# Designing a minibinder for a Clostridium HK97 gp10 family phage protein

The target, an HK97 gp10 family phage protein from Clostridium, possibly one domain of it: MKVKADQLADAVMDELLAYSQEVTDELKEAVTEVTEQCLADIKQKAPVRKGKKSGAYKRGWKAKKAFESKEDIRFVIHNPKEYRLAHLLEFGHAKVNGGRVPGFAHILPAEQKAAVALENKAKVAVKK

The starting design, a 64-residue minibinder: MTEEELEREVEEQGREVYEIAKERLGVTHDGVGIDPETGAVTVDAKMMLPYVLAKRAVREYLLS

Modelled complex:
Amino acid sequence: MKVKADQLADAVMDELLAYSQEVTDELKEAVTEVTEQCLADIKQKAPVRKGKKSGAYKRGWKAKKAFESKEDIRFVIHNPKEYRLAHLLEFGHAKVNGGRVPGFAHILPAEQKAAVALENKAKVAVKK
Amino acid sequence: MTEEELEREVEEQGREVYEIAKERLGVTHDGVGIDPETGAVTVDAKMMLPYVLAKRAVREYLLS
Repeated sequence: MKVKADQLADAVMDELLAYSQEVTDELKEAVTEVTEQCLADIKQKAPVRKGKKSGAYKRGWKAKKAFESKEDIRFVIHNPKEYRLAHLLEFGHAKVNGGRVPGFAHILPAEQKAAVALENKAKVAVKK
Repeated sequence: MTEEELEREVEEQGREVYEIAKERLGVTHDGVGIDPETGAVTVDAKMMLPYVLAKRAVREYLLS
């Protein structure tokens, strides 16, 4: 069964006008909580190398508030000193002489979990 | 329809409704995303209400 997507989008726009600043503030709190948990999940799953720099990659993960307004808040969870390593570890990379080093999923699973967690928190805020 | 089928349809068709709502709001980003070049994860509040409402509207339509 196919929905009438543009008509349902109109209904969404109309309903948005009905929500108060109190609900918006609850959603901003939910974003903050989800960000903290997502950061923790990434750090927990992050690969750790043996040796002198054991754990340095893991500890390099930070969350920063990139933007806040009356209607929005944005956090970025990143590894400012090791972002190139983050990409190689998560997604793998090609070897110089052929073949591939496989990735170690630690970011994408946490991001996917955060999306579900944020949706669930938003559903609770909407019911109020 | 089963609950699993309903949730799949809500996810799939809810995304379509959400993308139209996002365009109408003039917004170019989602609520949670990942930058594939850096692994940075973005979490923001602006699109969570439209996202939930889009899925709710689709769910209500499919259950009607």

The site spans the target's N-terminal segment, a strand running through Arg74 and Ile77, and the C-terminal helix that carries Glu111 and Leu118. The binder lays its first helix along the N-terminal segment, pairs its second strand with the target's strand, and sets its second helix between the target's Leu16 and Ala122. All structures and changes in binding described here come from computation, and none from measurement.

1. What happens on changing leucine 25 to phenylalanine, in the binder's first helix, where the leucine rests against the target's Met13 and Leu16? Predicted binding stays about the same, so the starting design remains the best design so far. The ring meets the same residues, which suggests that this oily patch accepts either side chain.

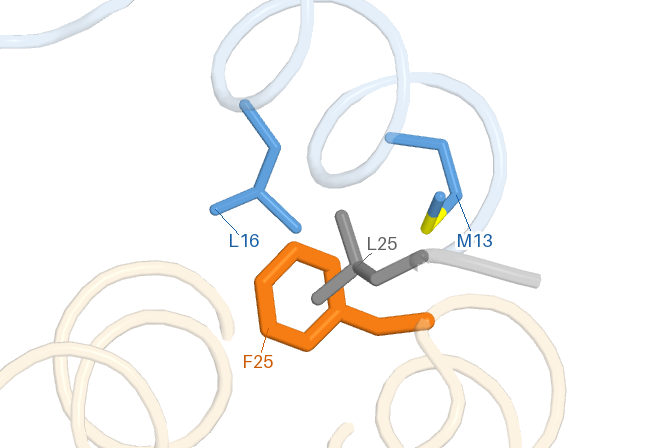
Leucine 25 to phenylalanine beside the target's Met13 and Leu16, with the old side chain in gray, the new one in orange and target residues in blue. Dashes in these pictures mark polar contacts in a single prediction; the discussion ignores those that don't recur across predictions.

2. Near the end of the binder's second helix, Leu62 touches the target's Met1 and Val3. What follows from changing leucine 62 to phenylalanine? The design is predicted to bind about as tightly, and the substitution is dropped. Phe62 keeps those partners, so the larger hydrophobic group seems to add little.

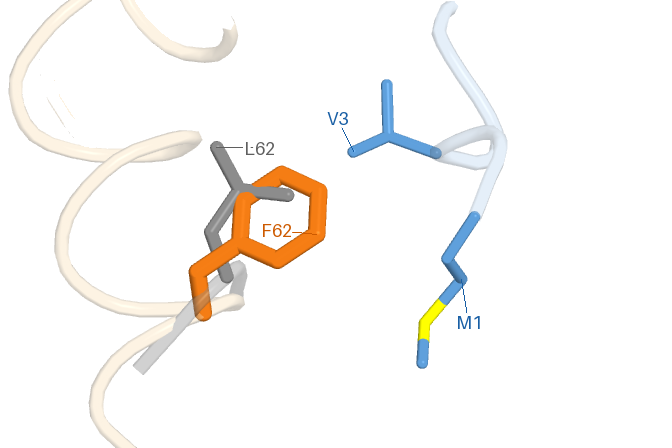
Leucine 62 to phenylalanine near the target's Met1 and Val3, with the old binder laid onto the new pose.

3. The binder's Thr38, in a loop, touches the target's Tyr83, while Val43, in the second strand, touches Val31 and makes a backbone hydrogen bond to Phe75. How do threonine 38 to alanine and valine 43 to tryptophan fare together? Predicted binding is essentially unchanged, and neither is kept. Ala38 only grazes Tyr83. Trp43 retains the backbone bond and reaches the target's Glu111, Ala114, Ala115 and Leu118, but the binder's Val32 loses most of that same patch. The ring may simply trade one set of contacts for another.

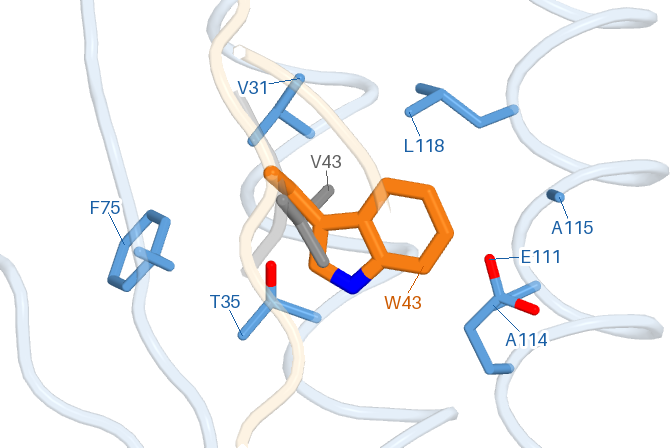
Valine 43 to tryptophan among target residues including Val31, Phe75, Glu111, Ala114 and Leu118.

4. Glu12, in the binder's first helix, has no lasting contact with the target. What is the effect of glutamate 12 to arginine? The design is predicted to bind more tightly and becomes the best design so far. Arg12 does not engage the target either. Elsewhere, the binder's Tyr61 gains the target's Lys4 and Leu8, while its Gln13 loses hydrogen bonds to the backbone of Met1 and Val3. The charge reversal may act indirectly, but the contacts do not explain the gain.

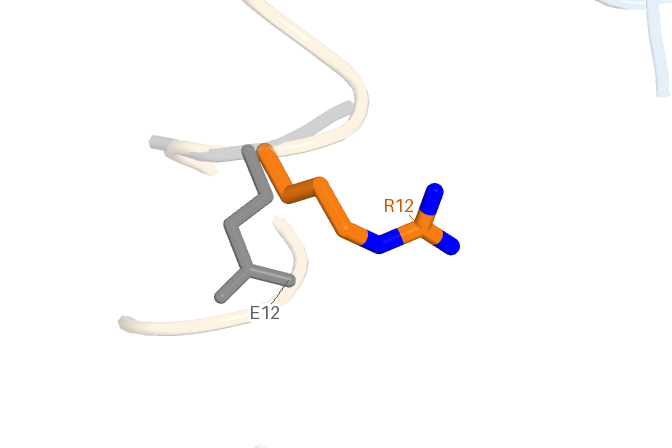
Glutamate 12 to arginine, with no target residue near enough to be drawn.

5. Early in the binder's second helix, Lys46 lies against the target's Asp72 and makes a backbone hydrogen bond with it. What does lysine 46 to aspartate do? There is no appreciable change in predicted binding, and lysine stays. Asp46 brings a like charge close to Asp72 but preserves the hydrogen bond, which suggests that the backbone matters more here than the charge.

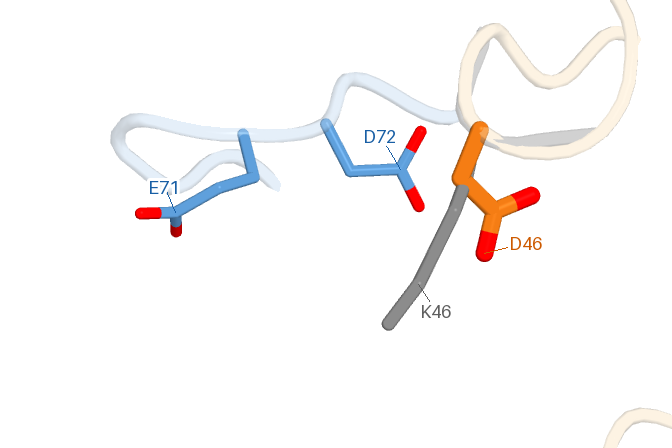
Lysine 46 to aspartate beside the target's Glu71 and Asp72.

6. Midway along the binder's second helix, Leu53 sits among the target's Val12, Glu15, Leu16 and Tyr19. How does leucine 53 to methionine turn out? This variant is predicted to bind more weakly and is discarded. Met53 reaches the target's Val126 but leaves Leu16 and Tyr19, and the binder's Arg56 loses its hydrogen bond to Tyr19. A flexible, unbranched chain probably fills this spot less snugly.

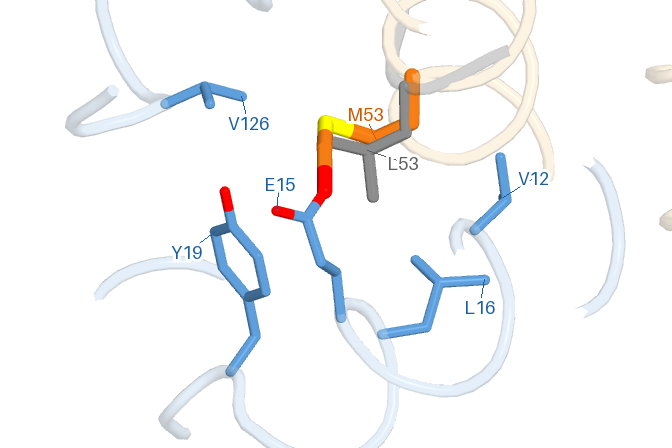
Leucine 53 to methionine among the target's Val12, Glu15, Leu16, Tyr19 and Val126.

7. With the same leucine in the same surroundings, what comes of leucine 53 to tyrosine? The model predicts weaker binding, so leucine remains. Tyr53 keeps the target's Val12, Glu15 and Leu16, but both it and the binder's Leu49 are now out of contact with Tyr19. Both replacements at position 53 give up Tyr19, suggesting that leucine's compact, branched shape suits this hollow.

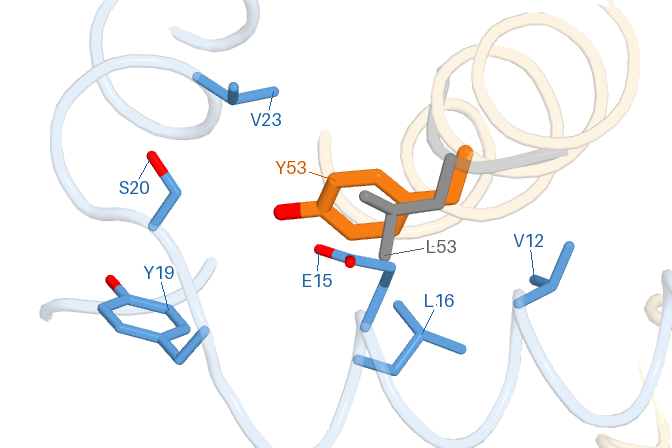
Leucine 53 to tyrosine near the target's Val12, Glu15, Leu16 and Tyr19, with the old binder laid onto the new pose.

8. In the binder's second helix, Lys46 meets the target's Asp72 and Pro50 touches Leu16. What results from lysine 46 to arginine together with proline 50 to methionine? The design is predicted to bind much more tightly, and both substitutions enter the best design so far. Arg46 holds on to Asp72 and also reaches Leu16, which Met50 touches as the proline did. The longer side chains may cover Leu16 better, and replacing proline restores a backbone NH that could steady the helix. This round cannot divide the credit between them.

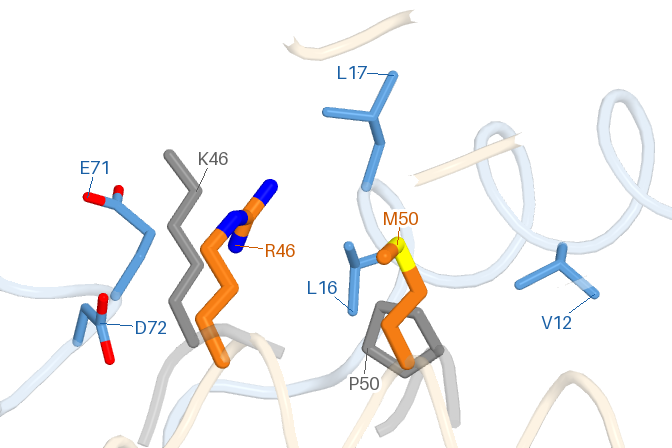
Lysine 46 to arginine and proline 50 to methionine near the target's Val12, Leu16, Leu17, Glu71 and Asp72.

9. Val32, in the binder's first strand, nestles against the target's Glu111, Ala114, Ala115 and Leu118. What happens with valine 32 to phenylalanine? Predicted binding weakens, and valine is retained. Phe32 makes no persistent contact with the target at all. The ring is probably too bulky to sit where valine does against this helix face.

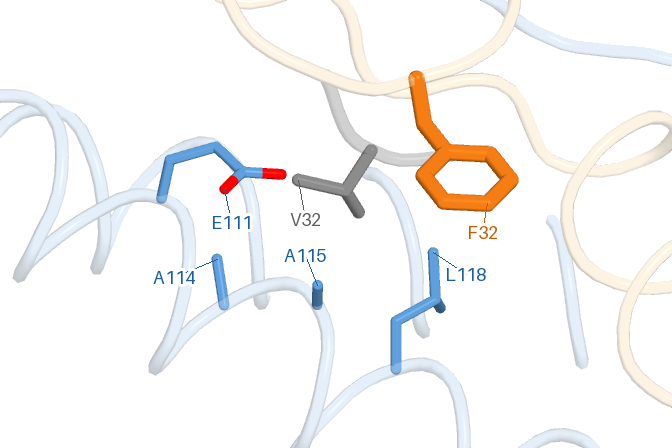
Valine 32 to phenylalanine by the target's Glu111, Ala114, Ala115 and Leu118.

10. Ala54, in the binder's second helix, only brushes the target's Val12. What is the result of alanine 54 to serine? The prediction hardly moves, and alanine stays. Serine is just as marginal a neighbor of Val12, and its hydroxyl apparently finds no partner on the target.

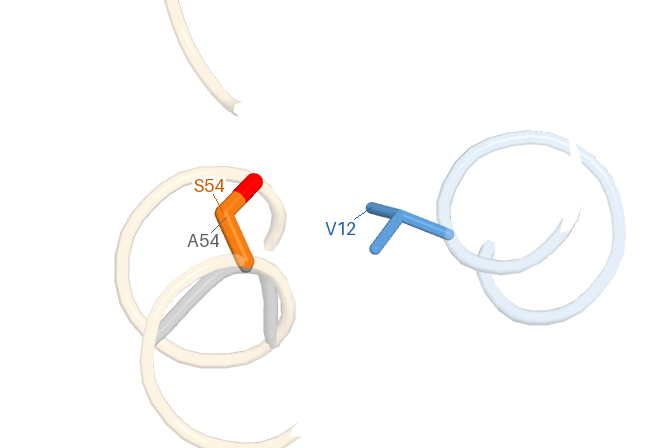
Alanine 54 to serine near the target's Val12.

11. The binder's Val41, in the second strand, pairs backbones with the target's Ile77 and touches Ile77 and Glu111. Its Leu49, in the second helix, contacts Leu16, Tyr19 and Leu27. What follows from valine 41 to alanine plus leucine 49 to alanine? The design is predicted to bind more weakly, and both are rejected. Ala41 keeps only the backbone bond, Ala49 keeps only Tyr19, and the binder's Arg56 loses its hydrogen bond to Tyr19. Lost hydrophobic packing is the likely cause, though either position could be responsible.

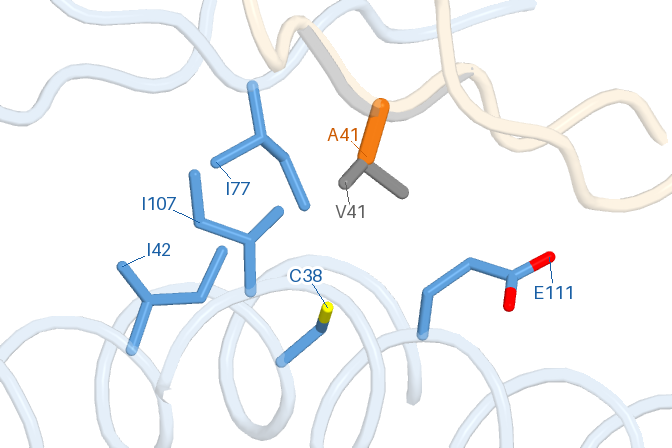
Valine 41 to alanine near target residues including Ile77, Ile107 and Glu111.

12. Ala57, in the binder's second helix, lies just within reach of the target's Leu8 and Val12. How does alanine 57 to serine fare? Expected binding is much as before, and the substitution is not kept. Ser57 skims the same residues, probably too lightly for its polarity to matter.

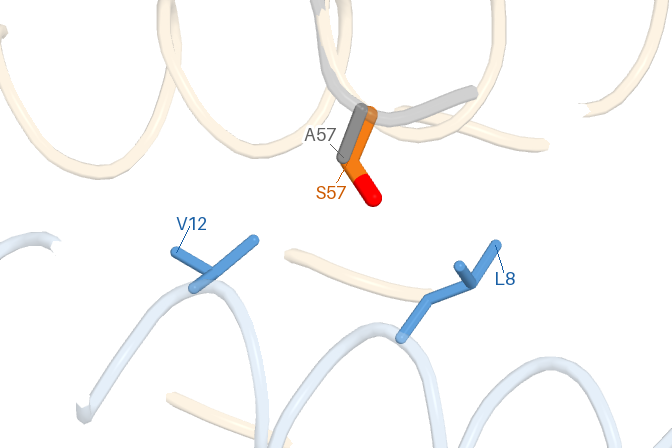
Alanine 57 to serine near the target's Leu8 and Val12.

13. In the best design so far, the first helix's Leu25 touches the target's Met13. What does leucine 25 to alanine do? Predicted binding holds about level, and leucine stays. Ala25 scarcely reaches Met13, and the binder's Arg24 also slips off it. Since phenylalanine makes no difference either, position 25 appears to contribute little.

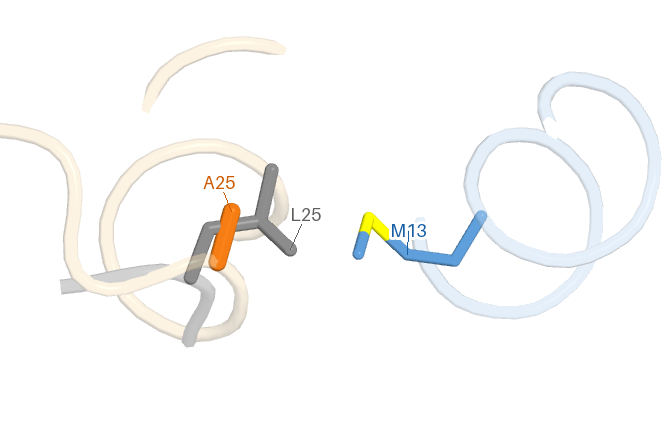
Leucine 25 to alanine beside the target's Met13.

14. The binder's Val43 touches the target's Val31 and pairs with Phe75, while Val52, in the second helix, lies against Ala122 and Lys123. What comes of valine 43 to tyrosine with valine 52 to histidine? Weaker binding is predicted, so both valines remain. Tyr43 keeps the backbone pairing and reaches the target's Cys38, Ile77, Ala114 and Leu118, while the binder's Val32 loses most of its patch. His52 adds a hydrogen bond to Glu119. Burying polar groups may be costly, but neither substitution is tested alone, and Val32 gives way in round 3 without a predicted penalty.

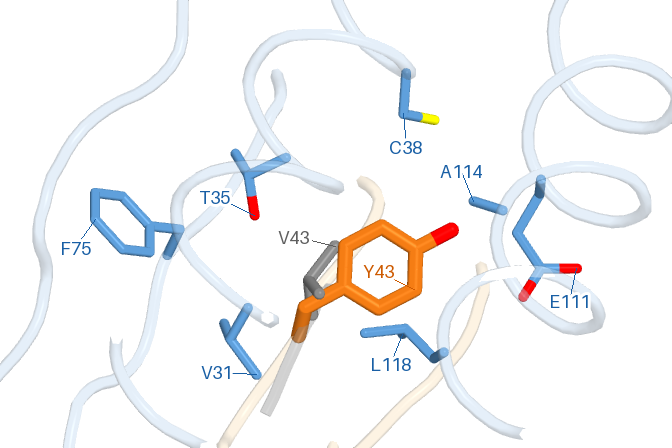
Valine 43 to tyrosine among target residues including Val31, Cys38, Phe75, Ala114 and Leu118.

15. Ile20, in the binder's first helix, covers the target's Ala5 and Ala9. What is the effect of isoleucine 20 to tyrosine? The design is predicted to bind about equally well, and isoleucine is kept. Tyr20 trades Ala9 for Asp6, the binder's Arg24 loses its salt bridge to Asp6, and its Gln13 regains hydrogen bonds to the target's N-terminal backbone. These shifts may roughly cancel.

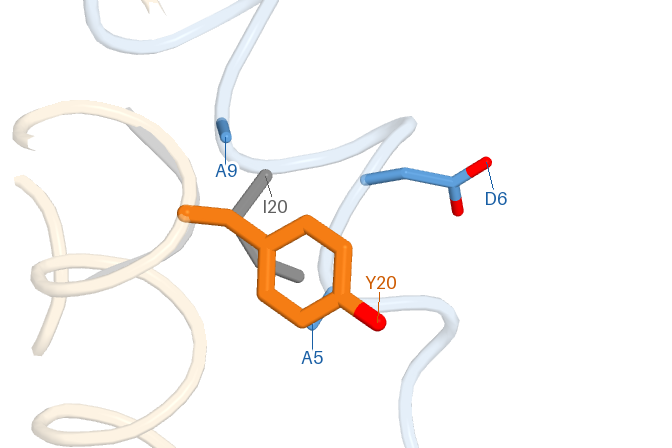
Isoleucine 20 to tyrosine by the target's Ala5, Asp6 and Ala9.

16. Starting from the same contacts with the target's Ala5 and Ala9, what about isoleucine 20 to valine? Predicted binding is about the same, and the best design so far stands. The shorter Val20 touches only Ala9. This surface seems to be indifferent to side-chain size across the range tried.

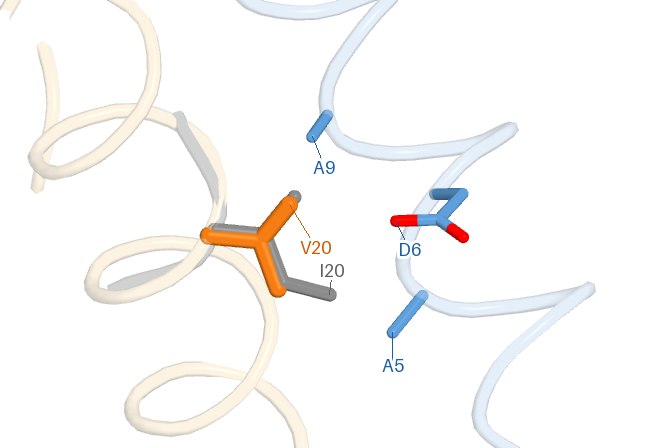
Isoleucine 20 to valine by the target's Ala5, Asp6 and Ala9.

17. The binder's Glu16, in the first helix, touches the target's Ala5, and its Val52 touches Ala122 and Lys123. How do glutamate 16 to arginine and valine 52 to isoleucine turn out? No real change in binding is predicted, and neither is carried forward. Arg16 still rests on Ala5, while Ile52 keeps valine's partners and adds Glu119. Both seem to preserve the existing packing, unless opposing effects cancel.

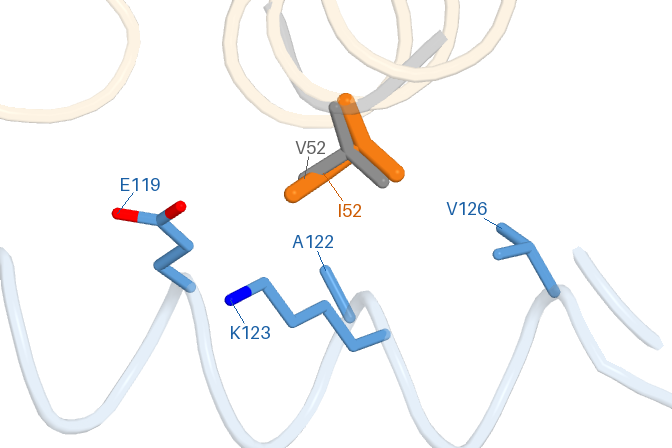
Valine 52 to isoleucine near the target's Glu119, Ala122, Lys123 and Val126.

18. Gly39, in the binder's second strand, makes only glancing contact with the target's Trp61, Ile77 and Ile107, and the binder's Arg46 touches Leu16 and Asp72. What results from glycine 39 to isoleucine with arginine 46 to lysine? Modelled binding stays roughly where it is, and both are dropped. Ile39 reaches the target's Ala86, His87, Phe91 and Ile107, while the binder's Thr38 loses Tyr83. Lys46 keeps all of arginine's partners. This hints that Met50 matters more than Arg46 in round 8, although Ile39 could be masking a loss.

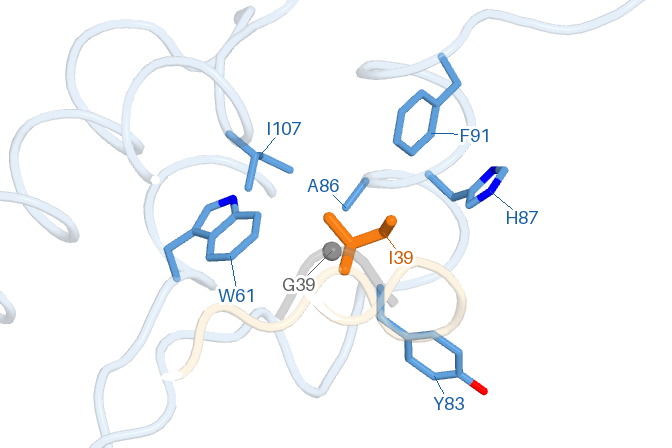
Glycine 39 to isoleucine among the target's Trp61, Tyr83, Ala86, His87, Phe91 and Ile107.

19. The binder's Leu25 touches the target's Met13, and its Ala40, in the second strand, lightly brushes Val76, Ile77 and His78. What happens with leucine 25 to phenylalanine plus alanine 40 to threonine? The pair leaves predicted binding about level and is not adopted. Phe25 stays on Met13, and Thr40 settles against Val76 and His78. The added contact along the strand apparently brings little.

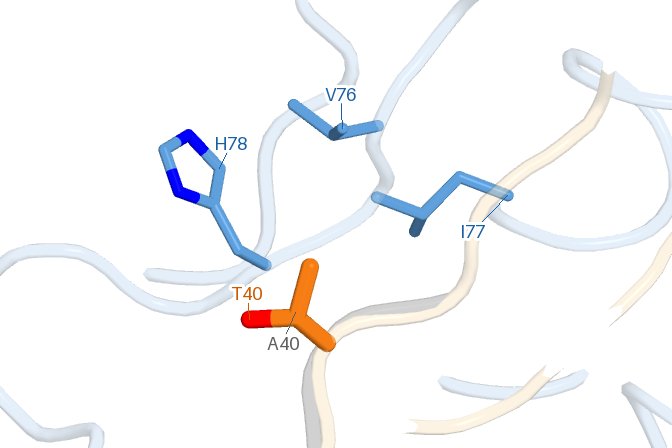
Alanine 40 to threonine beside the target's Val76, Ile77 and His78.

The best design overall comes from round 8 and carries glutamate 12 to arginine, lysine 46 to arginine and proline 50 to methionine. It is predicted to bind much more tightly than the starting design, and its interface is modelled with confidence.

Its sequence: MTEEELEREVERQGREVYEIAKERLGVTHDGVGIDPETGAVTVDARMMLMYVLAKRAVREYLLS

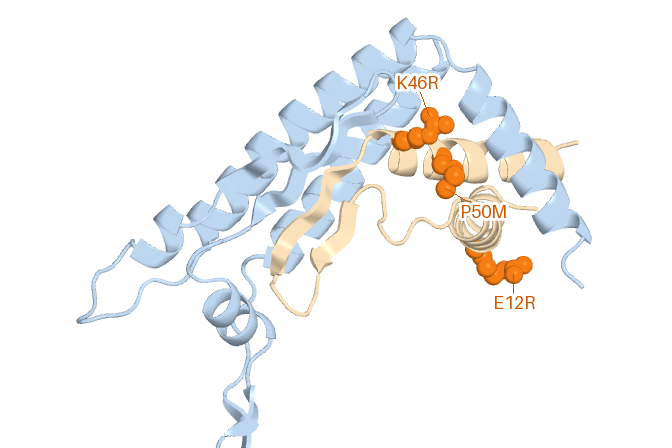
The final complex, with the target in pale blue, the binder in pale orange and the side chains that differ from the start as orange spheres.

The predictions favor a binder with well-fitted hydrophobic side chains around the target's Leu16 and Tyr19. That means leucine at binder position 53 and probably at 49, with methionine at 50 accompanied by arginine, or perhaps lysine, at 46. They also favor a compact valine at 32 against the target's Ala114 and Leu118, and arginine over glutamate at 12, for reasons the contacts leave open.

The favored model pairs the backbones of the binder's Val41, Val43 and Ala45 with the target's Ile77, Phe75 and Ile73. It also has salt bridges from the binder's Arg24 to Asp6 and Asp10, Asp44 to Arg74, Lys55 to Glu119 and Arg56 to Glu15, none of them tested directly. Binder positions 20, 25, 54, 57 and 62 tolerate the substitutions tried without a predicted gain.

The predictions argue against methionine or tyrosine at 53, phenylalanine at 32, trimming 41 and 49 together to alanine, and combining tyrosine at 43 with histidine at 52. Extra contacts alone, as at 39, 40 and 43, do not bring tighter predicted binding to this target.